# Reading a nanobody interface, one swap at a time

The target is a dinitrogenase iron-molybdenum cofactor biosynthesis domain-containing protein from the TACK group of archaea. Its binding site spans helices, strands and loops, mixing hydrophobic side chains with charged ones.

Target sequence: MPIRVAVATDDGKSLYDKLFHSAKFFAIYDILGKSPTKVEMRVNTRRESKSAASVLEILRDCEVLIAKRFDSKLKELVEARGIITVETTKDDVESAVLEVAENISRLSE

The binder is a nanobody of 115 residues, starting from this sequence: QLQLVESGGGLVQAGGSMRLSCAASRNIGIVNMGWHRQAPGKQRELVAKIVLYETYYADSVKGRFTISRDNTKNTVYLQMNSLKVEDTAVYYCAAREFRSTDDYWGQGTQVTVSS

Predicted complex (target, then binder):
């Protein structure tokens, strides 16, 4: 079963440097085994919302969220739903996704 | 069900070190493992956790405590250095499975730091 991942970004290449929910886009990847595949770029139509949690309406299918930082209330909410948050130190979207792919295979050994 | 067994607690002098261990009955499917503590008369608080492969620490323990995980032994460790009297608490191991909303907890182990 592939694992769907959303990465906060403004350009599809670099990690967004502020809070996850305020990025212009989410880069969507599917991970099968250790192999990530880019699926699409989603426009963050909830960027200007008063509620950080509104981004979940466009990320319902995602099980892992990657950003440099998360709003603490958003992080609590998504973790309560079983969604994994990763606060990455990588600057590059593909590097962050690859690191997750390498580590997430341990969940299904 | 997932079972967590803590060990390593006890009495230690201020400035000393102690290592806690938490053995899980399995490693497959566990995404989060970590430690919480509860001092007398206070609320339980997060101490340290590993989420997937990333570590997180409470501000009060940064630089003094180190969390690590040995997947071959299904065990998470908390190395506590430069212990202070205010670190005295019952320390609880906690874990969560992938695609689950339920947390599993150990029974806790007492750590007492004396001056």
């Amino acid at each position: 079963m592939p694992i769907r991942v959303a990465v906060a970004t403004d350009d599809g290449k670099s990690l967004y440097d502020k809070l996850f929910h305020s990025a212009k886009f989410f880069a969507i990847y599917d991970i099968l085994g250790k192999s990530p595949t880019k699926v699409e770029m989603r426009v963050n139509t909830r960027r200007e919302s008063k509620s950080a949690a509104s981004v979940l309406e466009i990320l319902r299918d995602c099980e892992v969220l990657i950003a440099k930082r998360f709003d603490s209330k958003l992080k609590e909410l998504v973790e309560a739903r079983g969604i994994i948050t990763v606060e990455t130190t990588k600057d590059d979207v593909e590097s962050a996704v690859l690191e997750v792919a390498e580590n997430i295979s341990r969940l299904s050994e | 069900q997932l079972q967590l067994v803590e060990s390593g607690g006890g009495l230690v002098q201020a400035g000393g070190s102690m290592r806690l261990s938490c053995a899980a009955s399995r490693n497959i499917g566990i995404v989060n493992m970590g430690w919480h503590r509860q001092a007398p008369g206070k609320q339980r608080e997060l101490v340290a956790k590993i989420v997937l492969y990333e570590t997180y620490y409470a501000d009060s323990v940064k630089g003094r405590f180190t969390i690590s995980r040995d997947n071959t032994k299904n065990t998470v460790y908390l190395q506590m250095n430069s212990l202070k009297v205010e670190d005295t608490a019952v320390y609880y191991c906690a874990a969560r499975e992938f695609r689950s909303t339920d947390d599993y907890w150990g029974q806790g182990t007492q750590v007492t730091v004396s001056s």

Residues are numbered sequentially along each chain, without an antibody numbering scheme. Every structure and binding effect here is a computed prediction, and none is an experimental finding.

At the start, the binder's CDR1 loop lies by target I84, L107 and E109. CDR2 reaches target E79, E87 and the helix running through E99 to I104, while CDR3 meets target I3, E63, E79, R81, I84 and L107. Each trial makes one swap in the working design, meaning the best design so far.

## CDR3's edge and the side chains of CDR1 and CDR2

Binder T101 rests against target R81. Is the T101→V variant worth pursuing? Not for binding, which is predicted to be about the same, so threonine stays. Valine is similar in shape and also rests against R81, suggesting that the threonine hydroxyl adds little.

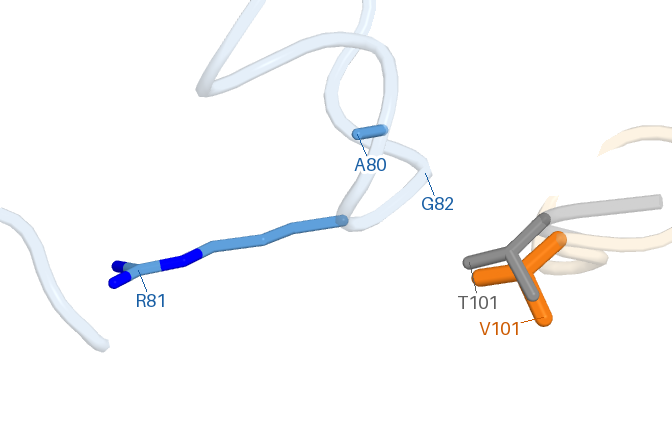
T101→V near target A80, R81 and G82, with the old side chain gray, the new one orange and target residues blue. The close-ups each come from a single predicted structure, whose polar contacts are dashed; the text counts only contacts that most of the models share.

Binder Y53 hydrogen-bonds to target E99 and lies against E99, V100 and N103. After Y53→E, does the binder attach better? No, it is predicted to attach less well, and tyrosine stays. The variant cannot be placed reliably on the target. Plausibly, an acid is unwelcome so near the negative charge of E99.

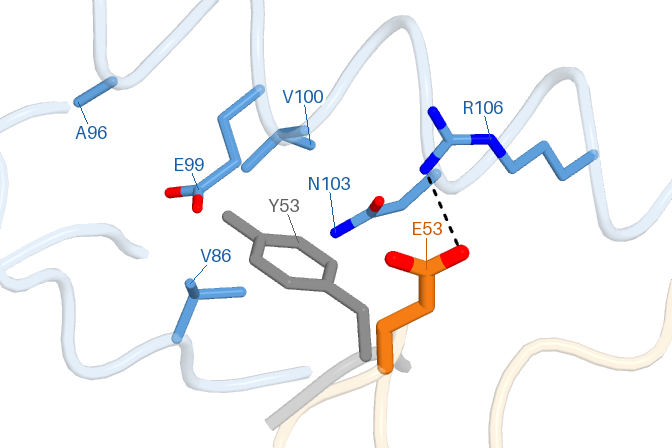
Y53→E among target V86, E99, V100 and N103.

Binder V31 sits against target I84 and L107. Would V31→L leave the binder holding on any differently? Yes, more weakly in the prediction, so valine remains. No dependable binding arrangement emerges. Leucine is hydrophobic too, but it is longer and branches farther out, so it may fit this spot poorly.

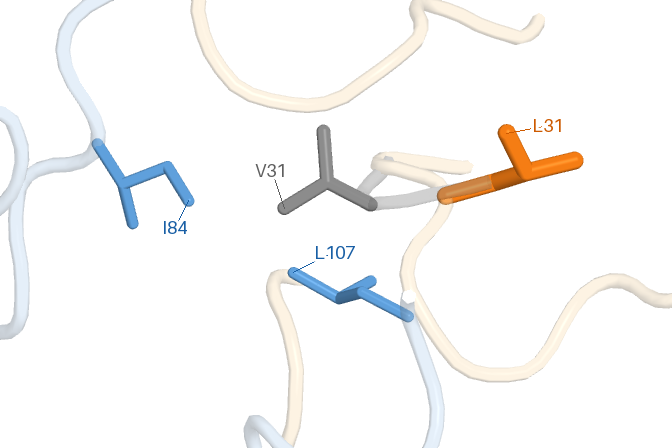
V31→L laid onto the earlier design's pose, beside target I84 and L107.

Return to binder T101, against target R81. Is T101→E worth pursuing for binding? No, it is predicted to bind worse, and we set it aside. Glutamate beside arginine might suggest a salt bridge, but the binder's placement becomes uncertain, leaving no contacts to explain the loss.

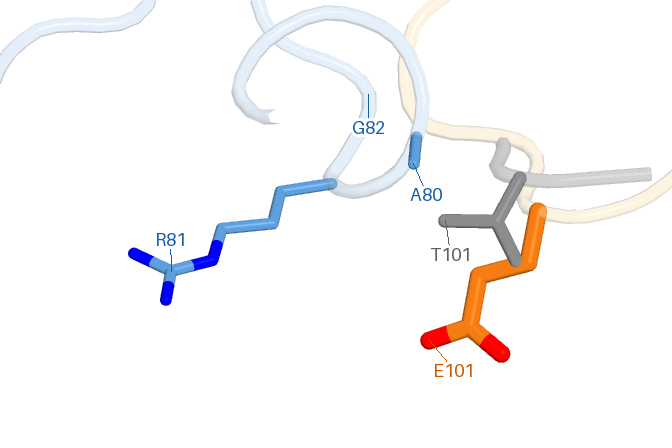
T101→E overlaid on the earlier pose, with target A80, R81 and G82.

Binder E54 leans on target E87 and hydrogen-bonds to its backbone. Can you say whether E54→F improves attachment? It does not: modelled attachment is worse, and the swap is dropped. The variant has no well-defined position on the target. A phenyl ring is bulky and cannot make that hydrogen bond, and either feature could be responsible.

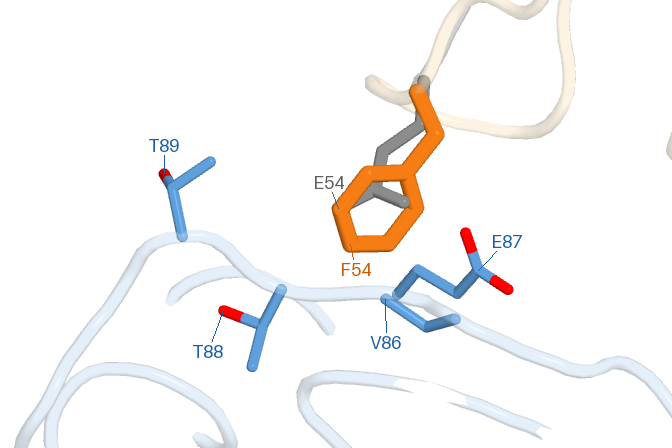
E54→F laid onto the earlier pose, along target V86, E87, T88 and T89.

## Around the target's V86 and E87, and the flanking loops

Binder Y56 also lies against target E87. Would Y56→Q make any difference to binding? Yes, predicted binding is stronger, and Q56 enters the working design. The glutamine only grazes target K75 and E79, while binder E54 gains a contact with target V86. A slimmer, flexible side chain may let CDR2 settle better against the strand, though such light contacts leave the cause uncertain.

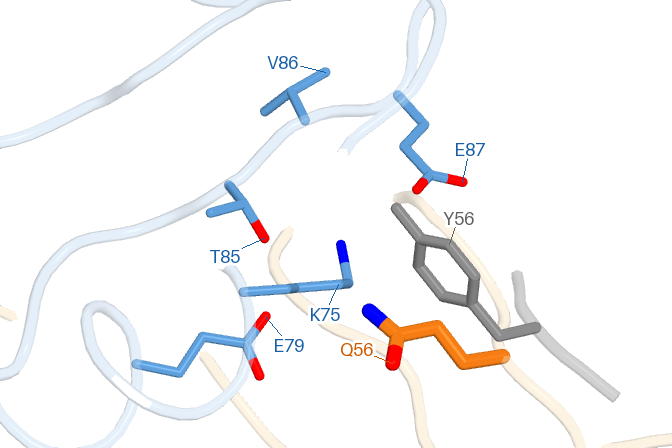
Y56→Q with target K75, E79, T85, V86 and E87.

Binder R99 lies against target E63 and forms a salt bridge with it. Is R99→P a variant to pursue? No, it is predicted to bind far worse, so arginine stays. No trustworthy pose is found. Proline both removes the positive charge and constrains the backbone, and this trial cannot separate the two effects.

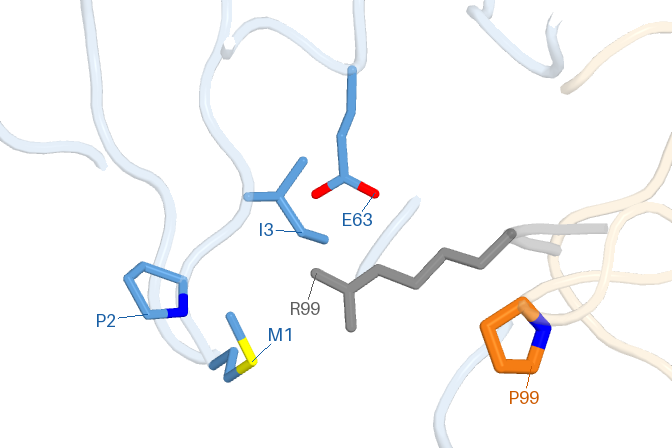
R99→P overlaid on the earlier pose, near target M1, P2, I3 and E63.

Binder I30 only brushes target L107. After I30→L, does the binder attach better than before? No, it is expected to attach about as before, and isoleucine is retained. Leucine brushes L107 just as lightly, so the exchange probably alters little that the target can feel.

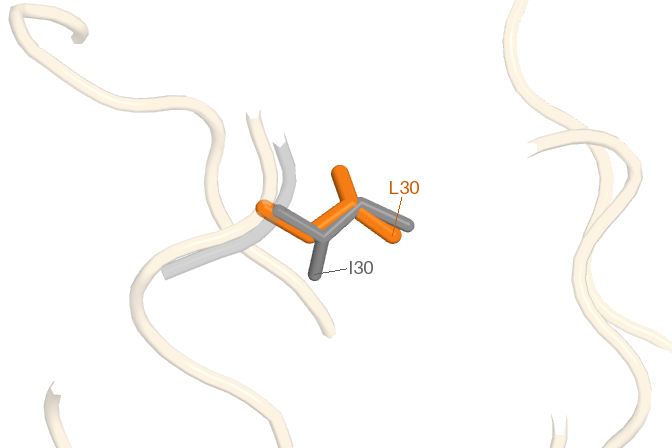
I30→L, with no target residue close enough to be drawn.

In the working design, binder E54 now rests on target V86. Would E54→N change how the binder holds on? Yes, it holds more strongly in the prediction, and N54 is carried forward with Q56. Asparagine contacts target E87 and hydrogen-bonds to its backbone, while binder Y53 gains contact with V86. A short, neutral amide can donate a hydrogen bond without bringing negative charge near target E87 and E99. That may be why it suits a position where phenylalanine, neutral but large and nonpolar, does not.

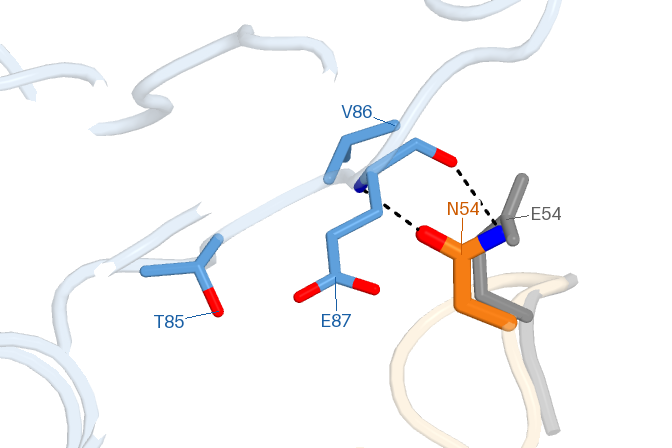
E54→N beside target T85, V86 and E87.

## The hydrophobic patch and the acidic E63

Consider binder V31 again, still against target I84 and L107. Is V31→F worth pursuing for binding? No, computed binding is worse, and valine stays. Phenylalanine keeps no lasting contact with the target. Taken with leucine, this suggests that a larger hydrophobic group cannot use the space that valine occupies.

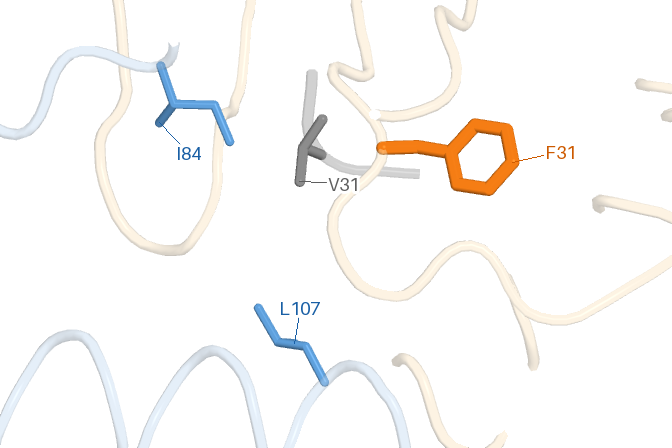
V31→F near target I84 and L107.

Binder R99 now hydrogen-bonds to the backbone of target P2, besides touching and salt-bridging to E63. Does R99→G help the binder attach? No, predicted attachment is far poorer, and the swap is discarded. The binder cannot be positioned with any certainty. Flexible glycine and rigid proline both do badly, which points toward the missing arginine side chain as the shared cause.

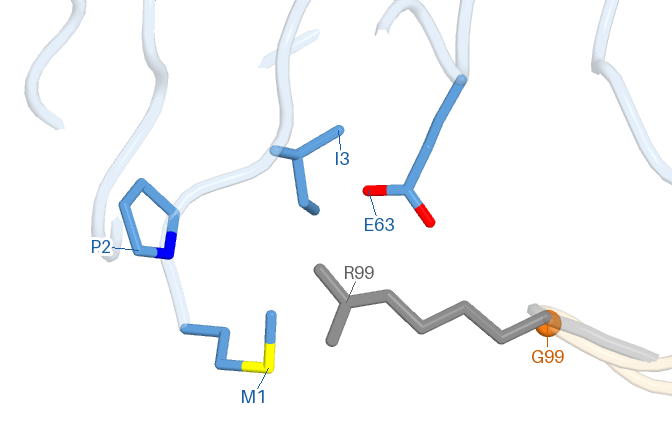
R99→G laid onto the earlier pose, with target M1, P2, I3 and E63.

## Along the target's C-terminal helix

Binder Y53 lies across target V86, E99, V100 and N103, with its hydrogen bond to E99. Would Y53→T leave binding any different? Yes, it is predicted to be weaker, so the working design is unchanged. Threonine makes only a glancing contact with N103. It seems to give up the ring's interactions and gain nothing in return.

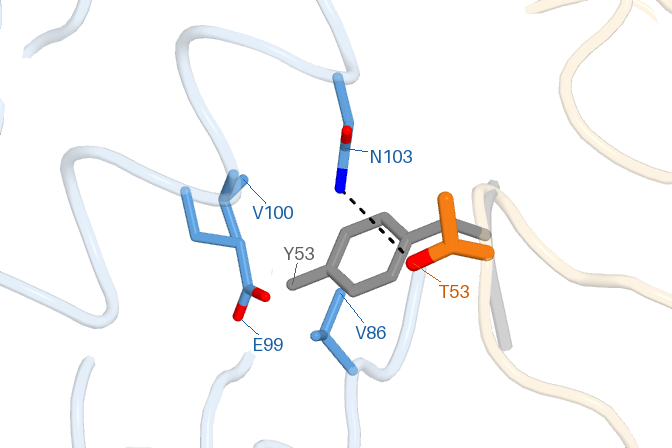
Y53→T with target V86, E99, V100 and N103.

Binder V31 continues to touch target I84 and L107. With N54 and Q56 in place, is V31→L worth pursuing? No, it is predicted to bind far worse than the working design, and valine is kept. Leucine finds no stable contact, and binder L52 loses its packing against target N103. Binder N27 gains a hydrogen bond to the backbone of target E109, evidently without making up the loss. The longer side chain may push the surrounding interface out of register.

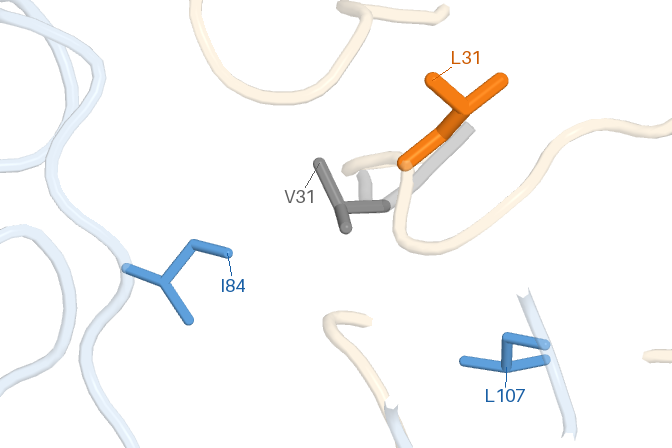
V31→L beside target I84 and L107.

Back at binder Y53, the ring covers target V86, E99, V100 and N103 and the hydrogen bond to E99 is intact. After Y53→G, does the binder attach better? Yes, it is predicted to attach better, and G53 joins N54 and Q56 in the working design.

Glycine itself scarcely reaches N103, but its neighbours rearrange. Binder L52 gains contact with target V86 and a backbone hydrogen bond to N103. Binder N54 trades its bond to the E87 backbone for one to target E99, and binder R99 loses its bond to target P2. Glycine's small size and backbone freedom probably let the loop reseat itself in a way that threonine and glutamate do not allow.

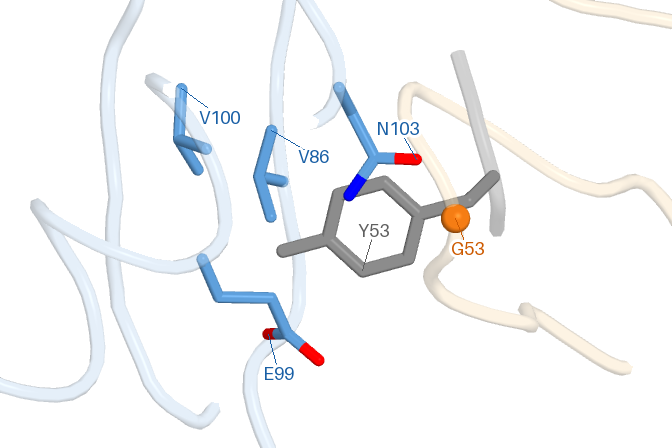
Y53→G with target V86, E99, V100 and N103.

Binder L52 now nestles among target I84, V86, N103 and I104, with that backbone hydrogen bond to N103. Would L52→I alter binding at all? Yes, modelled binding is far weaker, and leucine stays. Isoleucine keeps the hydrogen bond and the other contacts but loses V86, while binder F98 loses target L107. Moving the branch closer to the backbone may disturb packing across the patch, although these modest changes only partly explain so large a drop.

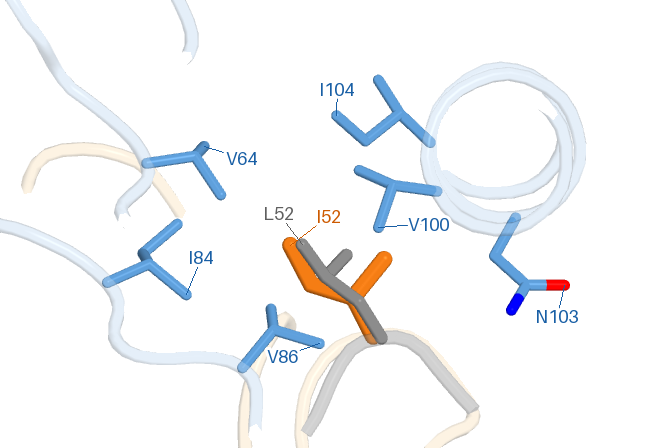
L52→I among target V64, I84, V86, V100, N103 and I104.

## The CDR1 backbone and the CDR3 salt bridge

Binder G29 makes a backbone-to-backbone hydrogen bond with target L107. Is G29→Y worth pursuing for binding? No, it is expected to bind worse, so glycine remains. Tyrosine lies against target L107 and S108, but the hydrogen bond is gone. Its bulk likely keeps the two backbones from approaching as closely.

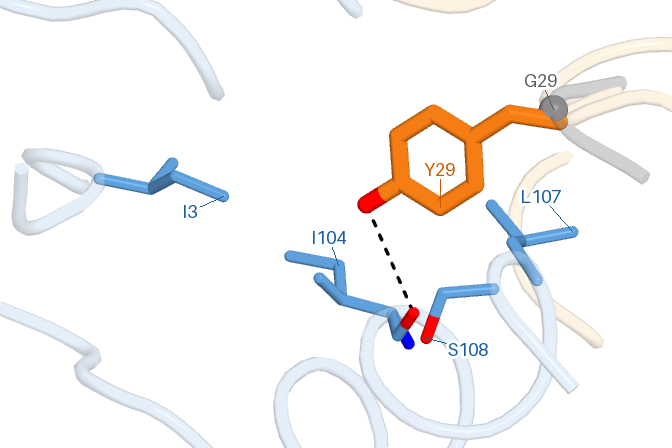
G29→Y near target I3, I104, L107 and S108.

Binder R99 still forms its salt bridge with target E63. Can you say whether R99→I makes the binder attach better? It does not: predicted attachment is far worse, and arginine is kept. The binder adopts a different pose, in which isoleucine just skims target N103. Together with proline and glycine, this suggests that the charge pair helps fix the binder's orientation.

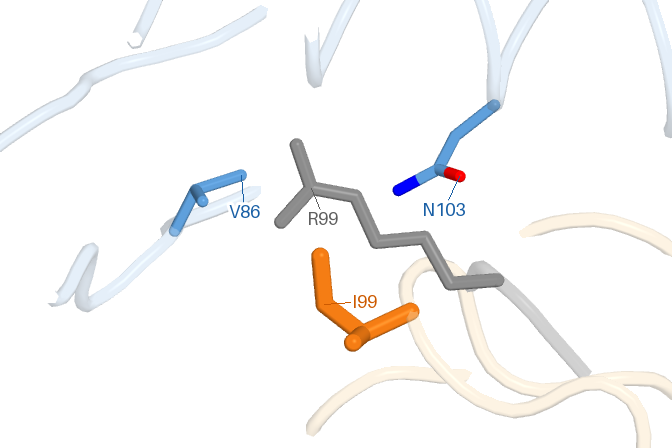
R99→I with the old binder laid onto the new pose, near target V86 and N103.

## The whole interface

The best design combines Y53→G, E54→N and Y56→Q, all in CDR2. It is predicted to bind far better than the starting design, and its interface is modelled with confidence.

Final sequence: QLQLVESGGGLVQAGGSMRLSCAASRNIGIVNMGWHRQAPGKQRELVAKIVLGNTQYADSVKGRFTISRDNTKNTVYLQMNSLKVEDTAVYYCAAREFRSTDDYWGQGTQVTVSS

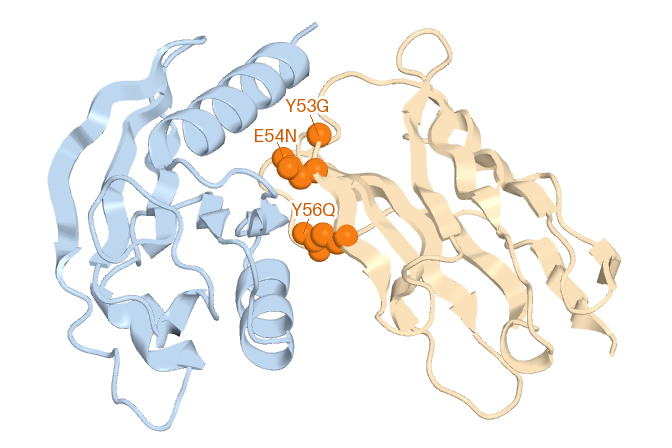
The final complex, with the target pale blue, the binder pale orange and the side chains that differ from the start as orange spheres.

What does this target want from a binder? The predictions favor closely fitted hydrophobic side chains. In the final model, binder V31 meets target I84, binder L52 lies among target I84, V86, N103 and I104, and binder F98 covers target I3, I84 and L107. Shape appears critical, since both enlarging V31 and moving the branch of L52 weaken predicted binding.

Around that patch, they favor polar partners, above all binder R99 for target E63. Binder K49 pairs with target E79 and binder R96 bonds to its backbone, though these positions, like F98, are not varied in any trial. Neutral amides suit CDR2: binder N54 bonds to target E99, and binder Q56 ends up bonding to target K75 and the T85 backbone. Glycine is preferred at binder positions 29 and 53, where it seems to let the backbone come close.

The predictions argue against acids at binder positions 53, 54 and 101, aromatic rings at 29, 31 and 54, and giving up the arginine at 99. Conservative swaps at binder positions 30 and 101 are tolerated but bring no predicted gain.